# Fitting a nanobody to a DNA-binding domain

A protein surface rich in arginine and lysine poses an awkward chemical problem. Those side chains are long, flexible and comfortable in water, so a binder has to repay the cost of pinning them down. Opposite charges, hydrogen bonds and hydrophobic packing can all help, provided the geometry fits.

The target here was the Arm DNA-binding domain-containing protein from Xanthomonas cassavae, possibly just one domain of it, and the binder was a nanobody. All structures and outcomes below were computed, not measured.

Target: MGLITDAKARSLSPGGQAVPHGVITGLTLHPSPSQKGQGKWVLRYVSPATGKRRNAGLGAYPEVGIALAGKLAREMREQIAGGQDPLEVKAADHAKPKTPTFQEAAELLHAELRKL

Starting nanobody: QVQLQESGGGLVQAGGSLRLSCTASGRTLSILEMGWFRQAPGKEREFVATVMMSADTADYADSVKGRFTISRDNAKNTVYLQMNSLKPEDTAVYYCAAQLSYDFNDDDQFKYWGQGTQVTVSS

Here is the predicted structure of the unmutated complex.
Amino acid sequence: MGLITDAKARSLSPGGQAVPHGVITGLTLHPSPSQKGQGKWVLRYVSPATGKRRNAGLGAYPEVGIALAGKLAREMREQIAGGQDPLEVKAADHAKPKTPTFQEAAELLHAELRKL
Amino acid sequence: QVQLQESGGGLVQAGGSLRLSCTASGRTLSILEMGWFRQAPGKEREFVATVMMSADTADYADSVKGRFTISRDNAKNTVYLQMNSLKPEDTAVYYCAAQLSYDFNDDDQFKYWGQGTQVTVSS
């Protein structure tokens, strides 16, 4: 049982059975439903915060290759070992402030001009 | 894009058995995981059991381990919940749910739900 090869990953039938990465526990490649040679990396893990099993997406094969998928999954495993749920960390990142709209920027400019 | 239909609910005596079915239609090849959640009156919806559609992995809530078994028939796009040794506290509406593998905006979200099927376990 070893690391999946690109030859194996590209040979998976569309909509077929997922295969393990081979090195990272819980990391699998799920074939595209329609495109041979494409798939999605999924890490299945137990949340240290809730005790529930969860699935985290790590991107699409081949854009995220075998080595990069392993690196990303290892980083998530380190977060889990540190007591953090990777999907909660990811959600917090997406909550960062947005670029202001034109209307909001205009209002901020008007406020600055009044100080003068 | 995926529709789920439950069946098999009903009234059963404590200690009895019931089998729920959930049939998926639509873009079923994109389903990563399917399973069952339940909601008793006045309580929050809770996880019961799930199964990966493309791997040999099933998960169960502690309260149902050893009594409930989830299985799948991929040829029929159907997931089953075999419920044995039923107790009155298993009384709830049981919902089938699915998570898709290609829904990048909803990591680990059971986004697709059936309408639910009532299970009532009498003393």
């Amino acid at each position: 049982m070893g690391l999946i090869t690109d030859a194996k990953a590209r040979s998976l039938s569309p909509g077929g059975q997922a295969v393990p990465h081979g090195v990272i526990t819980g990391l699998t490649l799920h074939p595209s439903p329609s495109q041979k040679g494409q798939g999605k990396w999924v890490l299945r893990y137990v949340s240290p915060a809730t005790g529930k099993r969860r699935n985290a997406g790590l991107g699409a094969y081949p854009e995220v290759g075998i080595a990069l998928a392993g690196k990303l999954a290892r980083e998530m495993r380190e977060q889990i070992a540190g007591g953090q749920d990777p999907l909660e960390v990811k959600a917090a990142d997406h909550a960062k402030p947005k670029t202001p709209t034109f209307q909001e920027a205009a209002e901020l400019l008007h406020a600055e001009l009044r100080k003068l | 894009q995926v529709q789920l239909q439950e069946s098999g609910g009903g009234l059963v005596q404590a200690g009895g058995s019931l089998r729920l079915s959930c049939t998926a239609s639509g873009r079923t090849l994109s389903i990563l995981e399917m399973g069952w959640f339940r909601q008793a009156p006045g309580k929050e919806r809770e996880f019961v059991a799930t199964v990966m559609m493309s791997a040999d992995t099933a998960d169960y809530a502690d309260s149902v381990k050893g009594r409930f078994t989830i299985s799948r028939d991929n040829a029929k796009n159907t997931v089953y919940l075999q419920m044995n040794s039923l107790k009155p506290e298993d009384t709830a509406v049981y919902y089938c749910a699915a998570q898709l593998s290609y829904d990048f905006n909803d990591d680990d979200q059971f986004k697709y739900w059936g309408q639910g099927t009532q299970v009532t376990v009498s003393s």

Residues are numbered sequentially along each chain, not by an antibody scheme. Every mutation was made in the binder, on the running best. The starting design had no reliable predicted pose.

## Round 1: F104W

Honestly, the F104W mutant looked like a wash for predicted binding. The larger ring in CDR3 found no lasting contact with the target, and the starting design stayed in place.

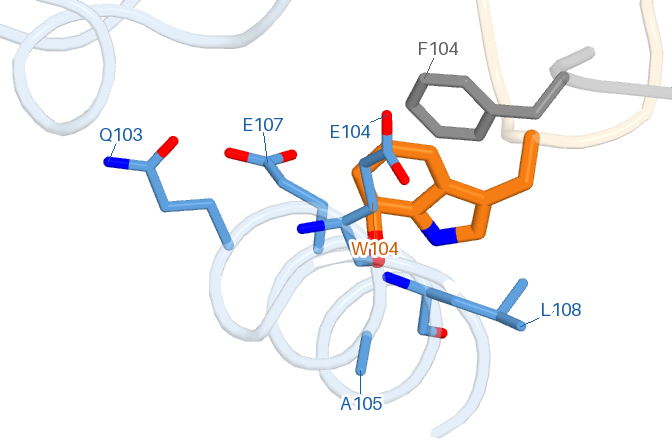
F104W near target E104, E107 and L108, with the old side chain gray, the new one orange and target residues blue. These views use one predicted model apiece and draw its polar contacts as dashes; a bond that most other predictions lack is treated as absent in the text.

## Round 2: D59W

In terms of predicted binding, D59W was a step backward from the running best and was dropped. It replaced a CDR2 carboxylate with a bulky aromatic. Neither version docked convincingly, so contacts could not explain the loss.

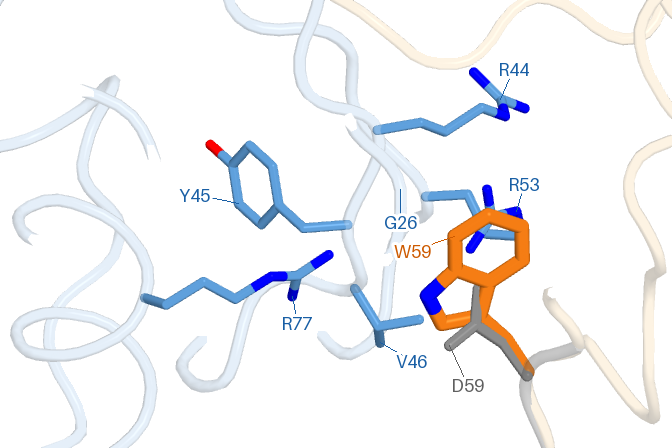
D59W with target R44, V46 and R53.

## Round 3: L29T, S54G, A55T

With L29T, S54G and A55T, modelled binding held about steady. T29 in CDR1 rested against target G15, while in CDR2, G54 grazed target Q17 and T55 found no regular partner. None was kept.

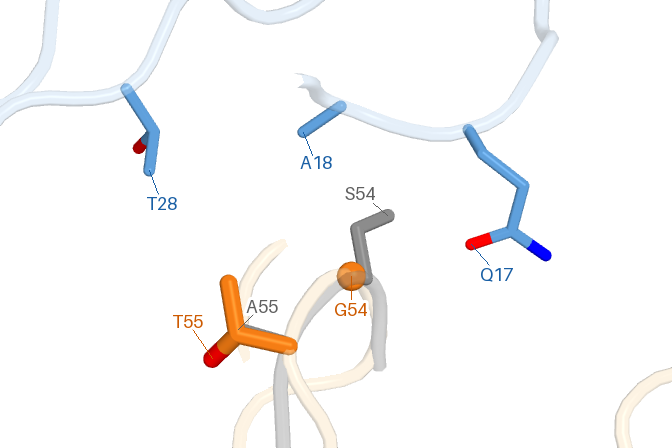
S54G and A55T with target Q17, A18 and T28.

## Round 4: Y102D

When Y102D was applied, predicted binding strengthened greatly, giving a new running best. The nanobody now had a defined pose, although D102 in CDR3 only brushed target K40. A small acid may suit this basic neighborhood better than tyrosine, but so light a contact hardly explained the gain.

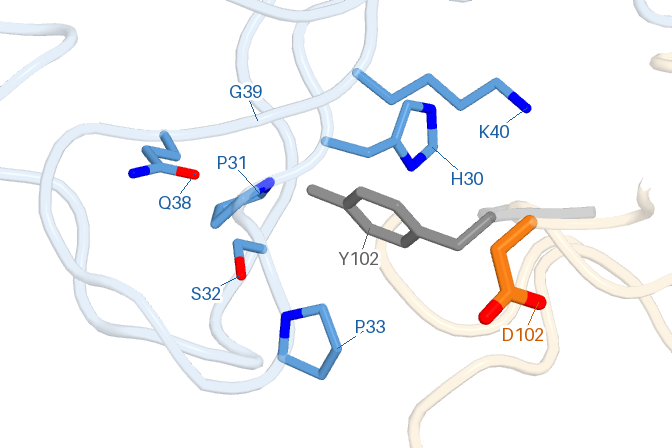
Y102D with target H30, P33 and K40.

## Round 5: N105T, D106S, K111R

Think of N105T, D106S and K111R as an upgrade to predicted binding, and all three were carried forward. None of these CDR3 positions had held a steady contact before. Now the backbones of T105, S106 and neighboring D107 hydrogen-bonded to target R54, and S106 nestled against target L87 and E88. R111 stayed unengaged. The loop probably fitted better around the target's arginine, though no single mutation could take the credit.

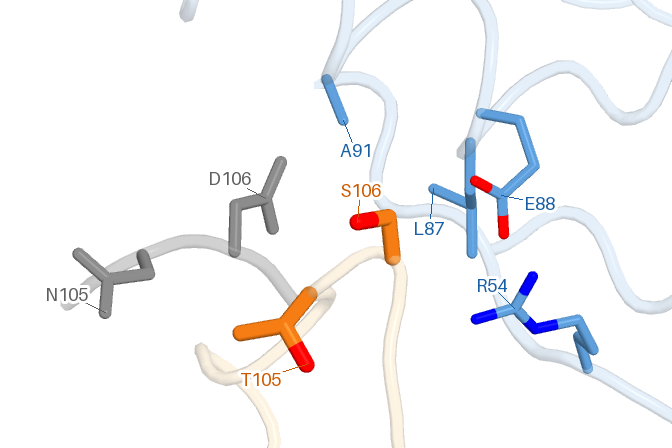
D106S and N105T with target R54, L87 and E88.

## Round 6: Q109R

The verdict on Q109R was a binder likely far looser than the running best. Q109 in CDR3 had lain against target R54 and hydrogen-bonded to the backbone of target N55. With arginine, no reliable pose remained, plausibly because it brought a second positive charge beside target R54. It was discarded.

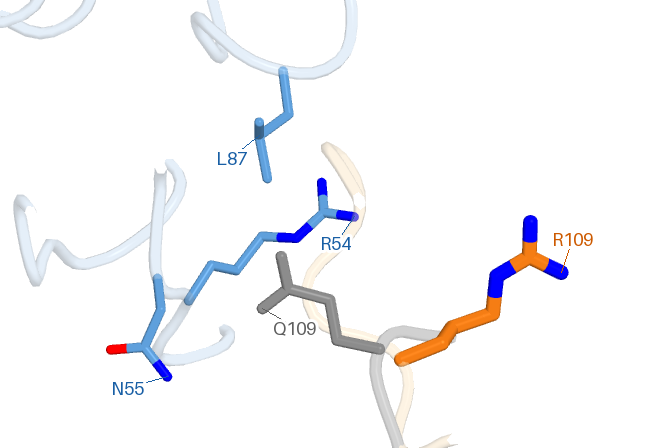
Q109R with target R54, N55 and L87.

## Round 7: D59S, S101A, D102Y

The D59S, S101A and D102Y mutant looked like a big step backward in the model and was rejected. In a shifted pose, Y102 spread across target P31 to P33 and hydrogen-bonded to the target backbone, while A101's backbone bonded to target K40.

However, S59 traded salt bridges with target R44 and R53 for a hydrogen bond to R44, and S106 lost its bond to target R54. Binder E33 and D108 picked up salt bridges to target R53, but the new contacts apparently did not compensate.

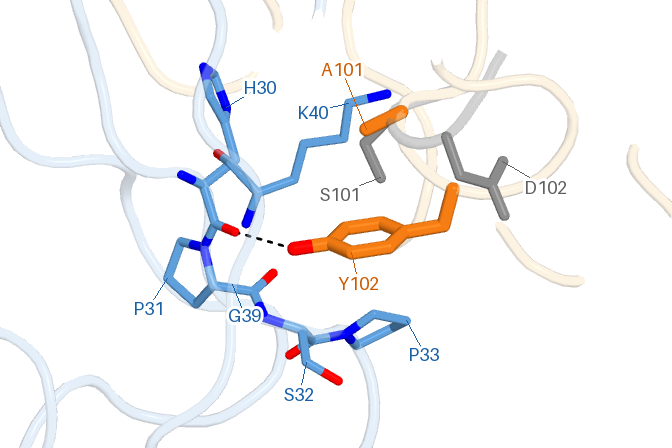
D102Y and S101A with target H30, P31, P33 and K40.

## Round 8: L29F, Q99E, S106D

For predicted binding, L29F, Q99E and S106D fell far behind the running best and were dropped. F29 still touched target P33, and E99 kept a hydrogen bond to target N55. But D106 lost the backbone bond to target R54, as did D107, and Q109 released target N55. Placing an acid against target E88 may have displaced the loop.

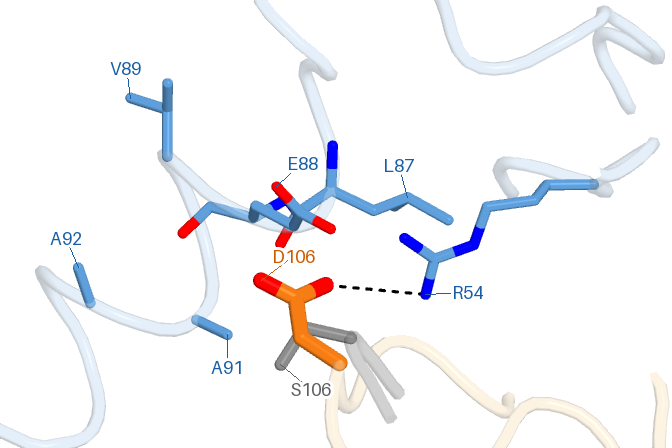
S106D with target R54, L87, E88 and A91.

## Round 9: E33M, T105D, S106V

With E33M, T105D and S106V, predicted binding weakened sharply, and the set was discarded. No dependable pose survived. E33 in CDR1 had formed a salt bridge with target R44 and a hydrogen bond to target N55, which methionine cannot reproduce. The other two mutations altered the stretch holding target R54, so either site could have been responsible.

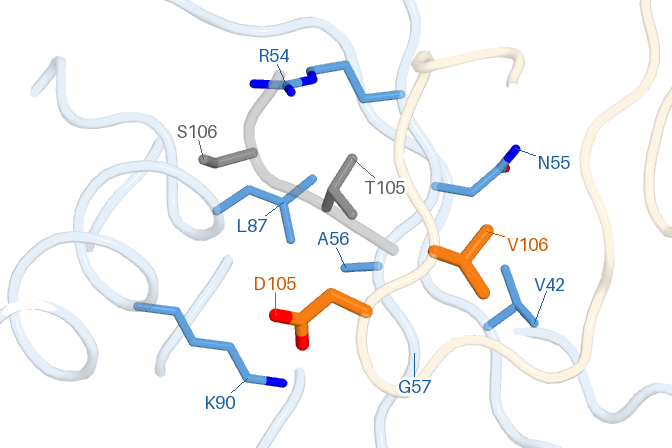
S106V and T105D with target R54, N55 and L87.

## Round 10: E33Y, S106N, D107Y

When E33Y, S106N and D107Y went in, modelled binding dropped steeply, so none stayed. The nanobody again lacked a settled pose. Tyrosine removed the charge facing target R44, and bulkier side chains at 106 and 107 may have kept the binder's backbone from reaching target R54.

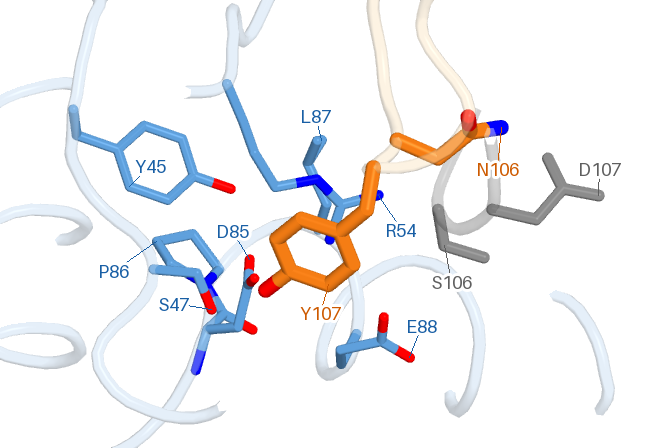
D107Y and S106N with target R54, L87 and E88.

## Round 11: L32I, M52Y, D107R

L32I, M52Y and D107R amounted to a major downgrade in predicted binding and were rejected. L32 in CDR1 had sat against target H30, V42 and N55, and M52 in CDR2 against target R44 and N55. The variant had no trustworthy pose. Altered packing or a positive charge near target R54 could each explain that.

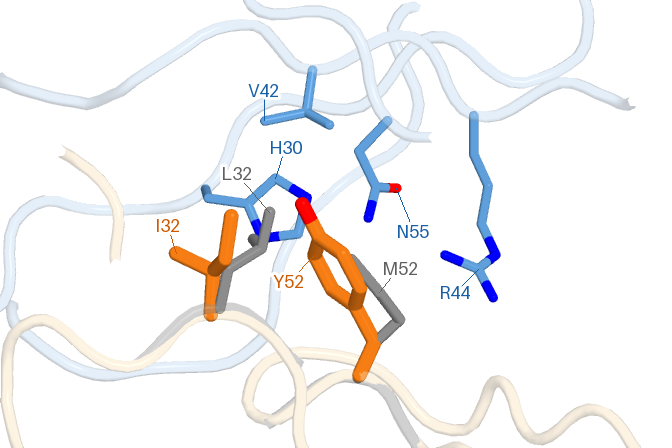
M52Y and L32I with target H30, V42, R44 and N55.

## Round 12: S54A, A58T, D103Y

The call on S54A, A58T and D103Y was a binder likely tighter than the running best, which it replaced. A54 kept serine's backbone-to-backbone bond with target A18, packed against that residue and added a backbone bond to target Q17. T58 and Y103, like their predecessors, made no steady contact, and D59 lost its salt bridge to target R44. A snugger fit at binder position 54 was the visible gain, but that mutation was never tested alone.

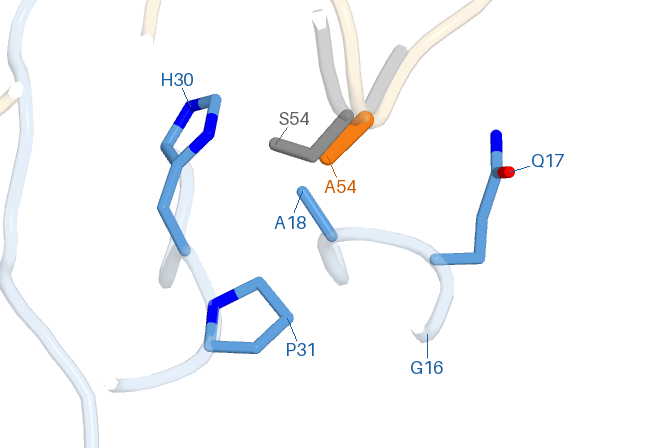
S54A with target Q17, A18 and H30.

## Round 13: E33I, A54P, D56Y

Honestly, the E33I, A54P and D56Y mutant looked far worse in prediction, and it was dropped. It had no convincing pose. Isoleucine could not pair with target R44, and proline, lacking a backbone NH, may have disrupted bonding to the target's Q17 and A18. D56 in CDR2 had only skimmed target Q17.

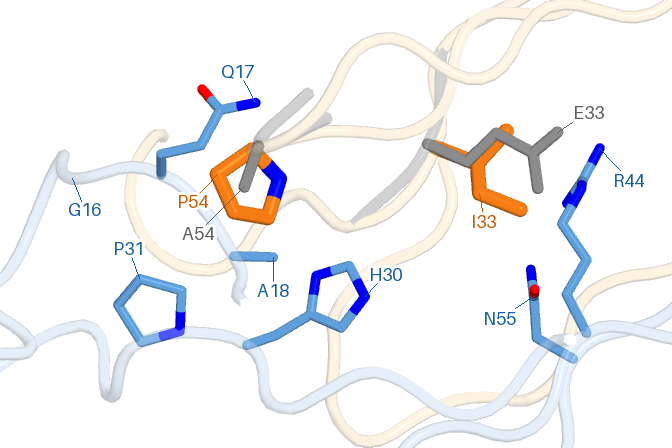
A54P and E33I with target Q17, A18, R44 and N55.

## Round 14: A54S, T105G, Q109E

In terms of predicted binding, A54S, T105G and Q109E were a long step back from the running best and were not kept. The pose moved. S54 retained only the backbone bond to target A18, G105 lost target R54, and E109 let go of target N55. F104 also left target V42 and N55. Glycine's flexibility may have loosened CDR3.

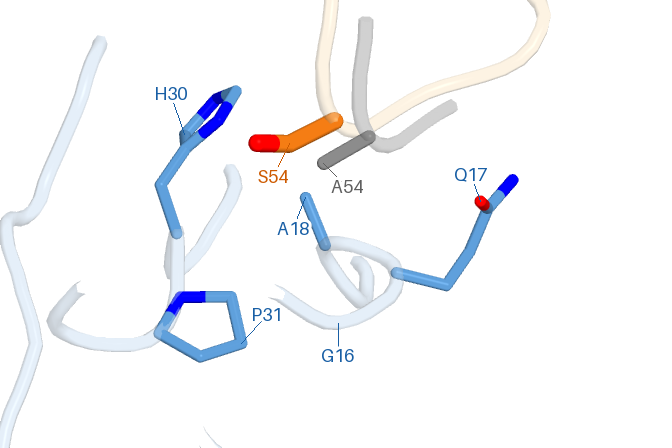
A54S with target Q17, A18 and H30.

## Round 15: A54D

With A54D, computed binding weakened greatly, so alanine stayed. Aspartate kept the backbone bond to target A18 and gained a hydrogen bond to target H30, but lost the one to target Q17. Elsewhere, binder L32, M52 and S106 lost packing against target V42, R44 and L87, respectively. Accommodating a larger, charged group seemed to unsettle the wider interface.

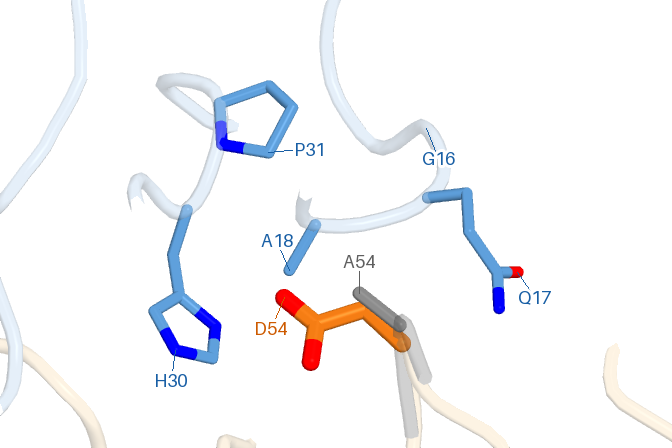
A54D with target Q17, A18 and H30.

## Round 16: L29F, S30G, F104L

When L29F, S30G and F104L were applied, expected binding fell a long way, and they were rejected. In CDR1, F29 kept target P33 but lost target P14, and G30 gave up a faint touch on target P33. F104 had covered target V42, N55, A56 and G57, whereas leucine reached only N55 and G57. Thinner packing in both loops was a plausible cause.

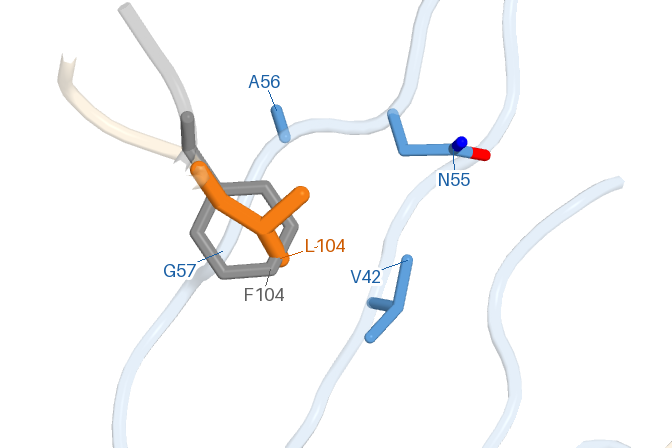
F104L with target V42, N55, A56 and G57.

## Round 17: F104Y

Think of F104Y as a severe downgrade to predicted binding, and it was dropped. One added hydroxyl left the ring without steady contact, and the pose shifted. T105 and S106 lost their bonds to target R54, although binder D108 gained a salt bridge there. The patch around target V42 probably could not accommodate the extra polar group. Round 1's tryptophan, tried before this pose emerged, said little about that fit.

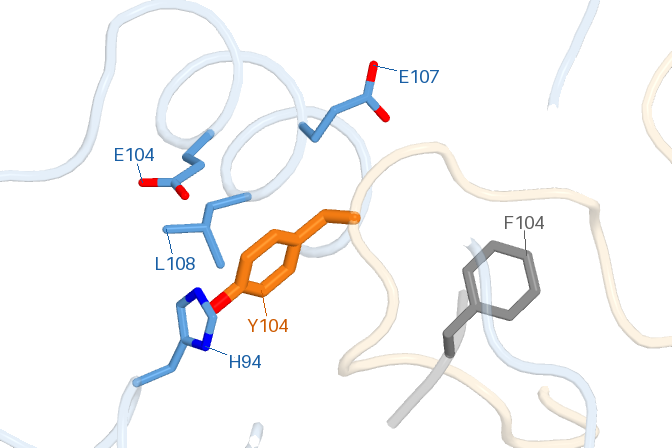
F104Y with target H94, E104, E107 and L108.

## Round 18: Q99T, D107W, Q109L

The verdict on Q99T, D107W and Q109L was a binder likely much looser than the running best, so none was adopted. No reliable pose remained. Both CDR3 glutamines had hydrogen-bonded to target N55, a job for which threonine may be too short and leucine's side chain is unequipped. Tryptophan also added bulk near target R54.

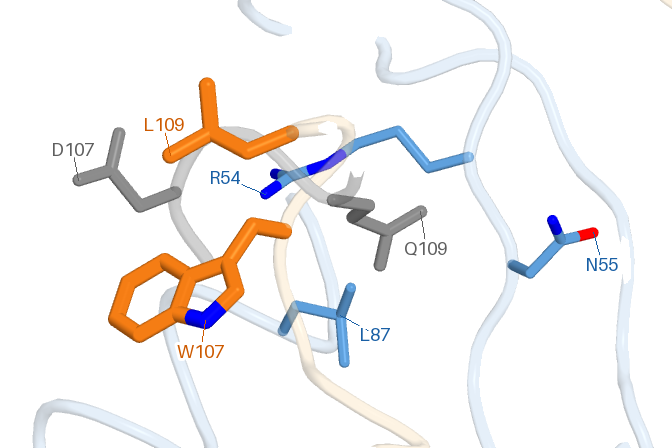
D107W and Q109L with target R54, N55 and L87.

## What this target wants

The best design came from round 12 and carried S54A, A58T, Y102D, D103Y, N105T, D106S and K111R. Its predicted binding was far better than the start's, with a confidently modelled interface.

Final nanobody: QVQLQESGGGLVQAGGSLRLSCTASGRTLSILEMGWFRQAPGKEREFVATVMMAADTTDYADSVKGRFTISRDNAKNTVYLQMNSLKPEDTAVYYCAAQLSDYFTSDDQFRYWGQGTQVTVSS

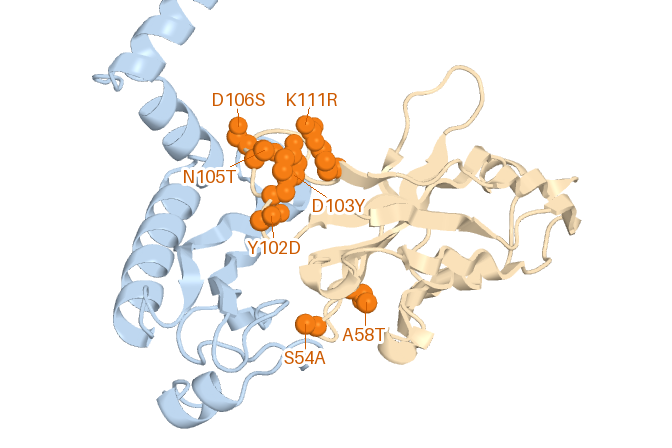
The final complex, with the target pale blue, the binder pale orange and side chains that differ from the start as orange spheres.

The predictions favor a CDR3 whose backbone holds target R54 through T105, S106 and D107 and target K40 through S101, with a small aspartate at binder position 102. They favor phenylalanine at 104, lying across the target strands at V42 and N55 to G57, and neutral glutamines at 99 and 109 bonding to target N55.

In the other loops, the favored design sets acidic E33 and D59 against target R44 and R53, respectively. Hydrophobic L29, L32 and M52 supply packing, and a small A54 fits against target Q17 and A18. Many of these preferences rest on grouped mutations and remain tentative.

The clearest things to avoid, each predicted to hurt greatly on its own, are arginine at binder position 109, aspartate at 54 and tyrosine at 104. Replacing E33 or enlarging S106 or D107 also fared badly, though always alongside other changes. Even on this basic surface, the predictions favor acids only in particular places, with backbone bonds and close packing doing much of the rest.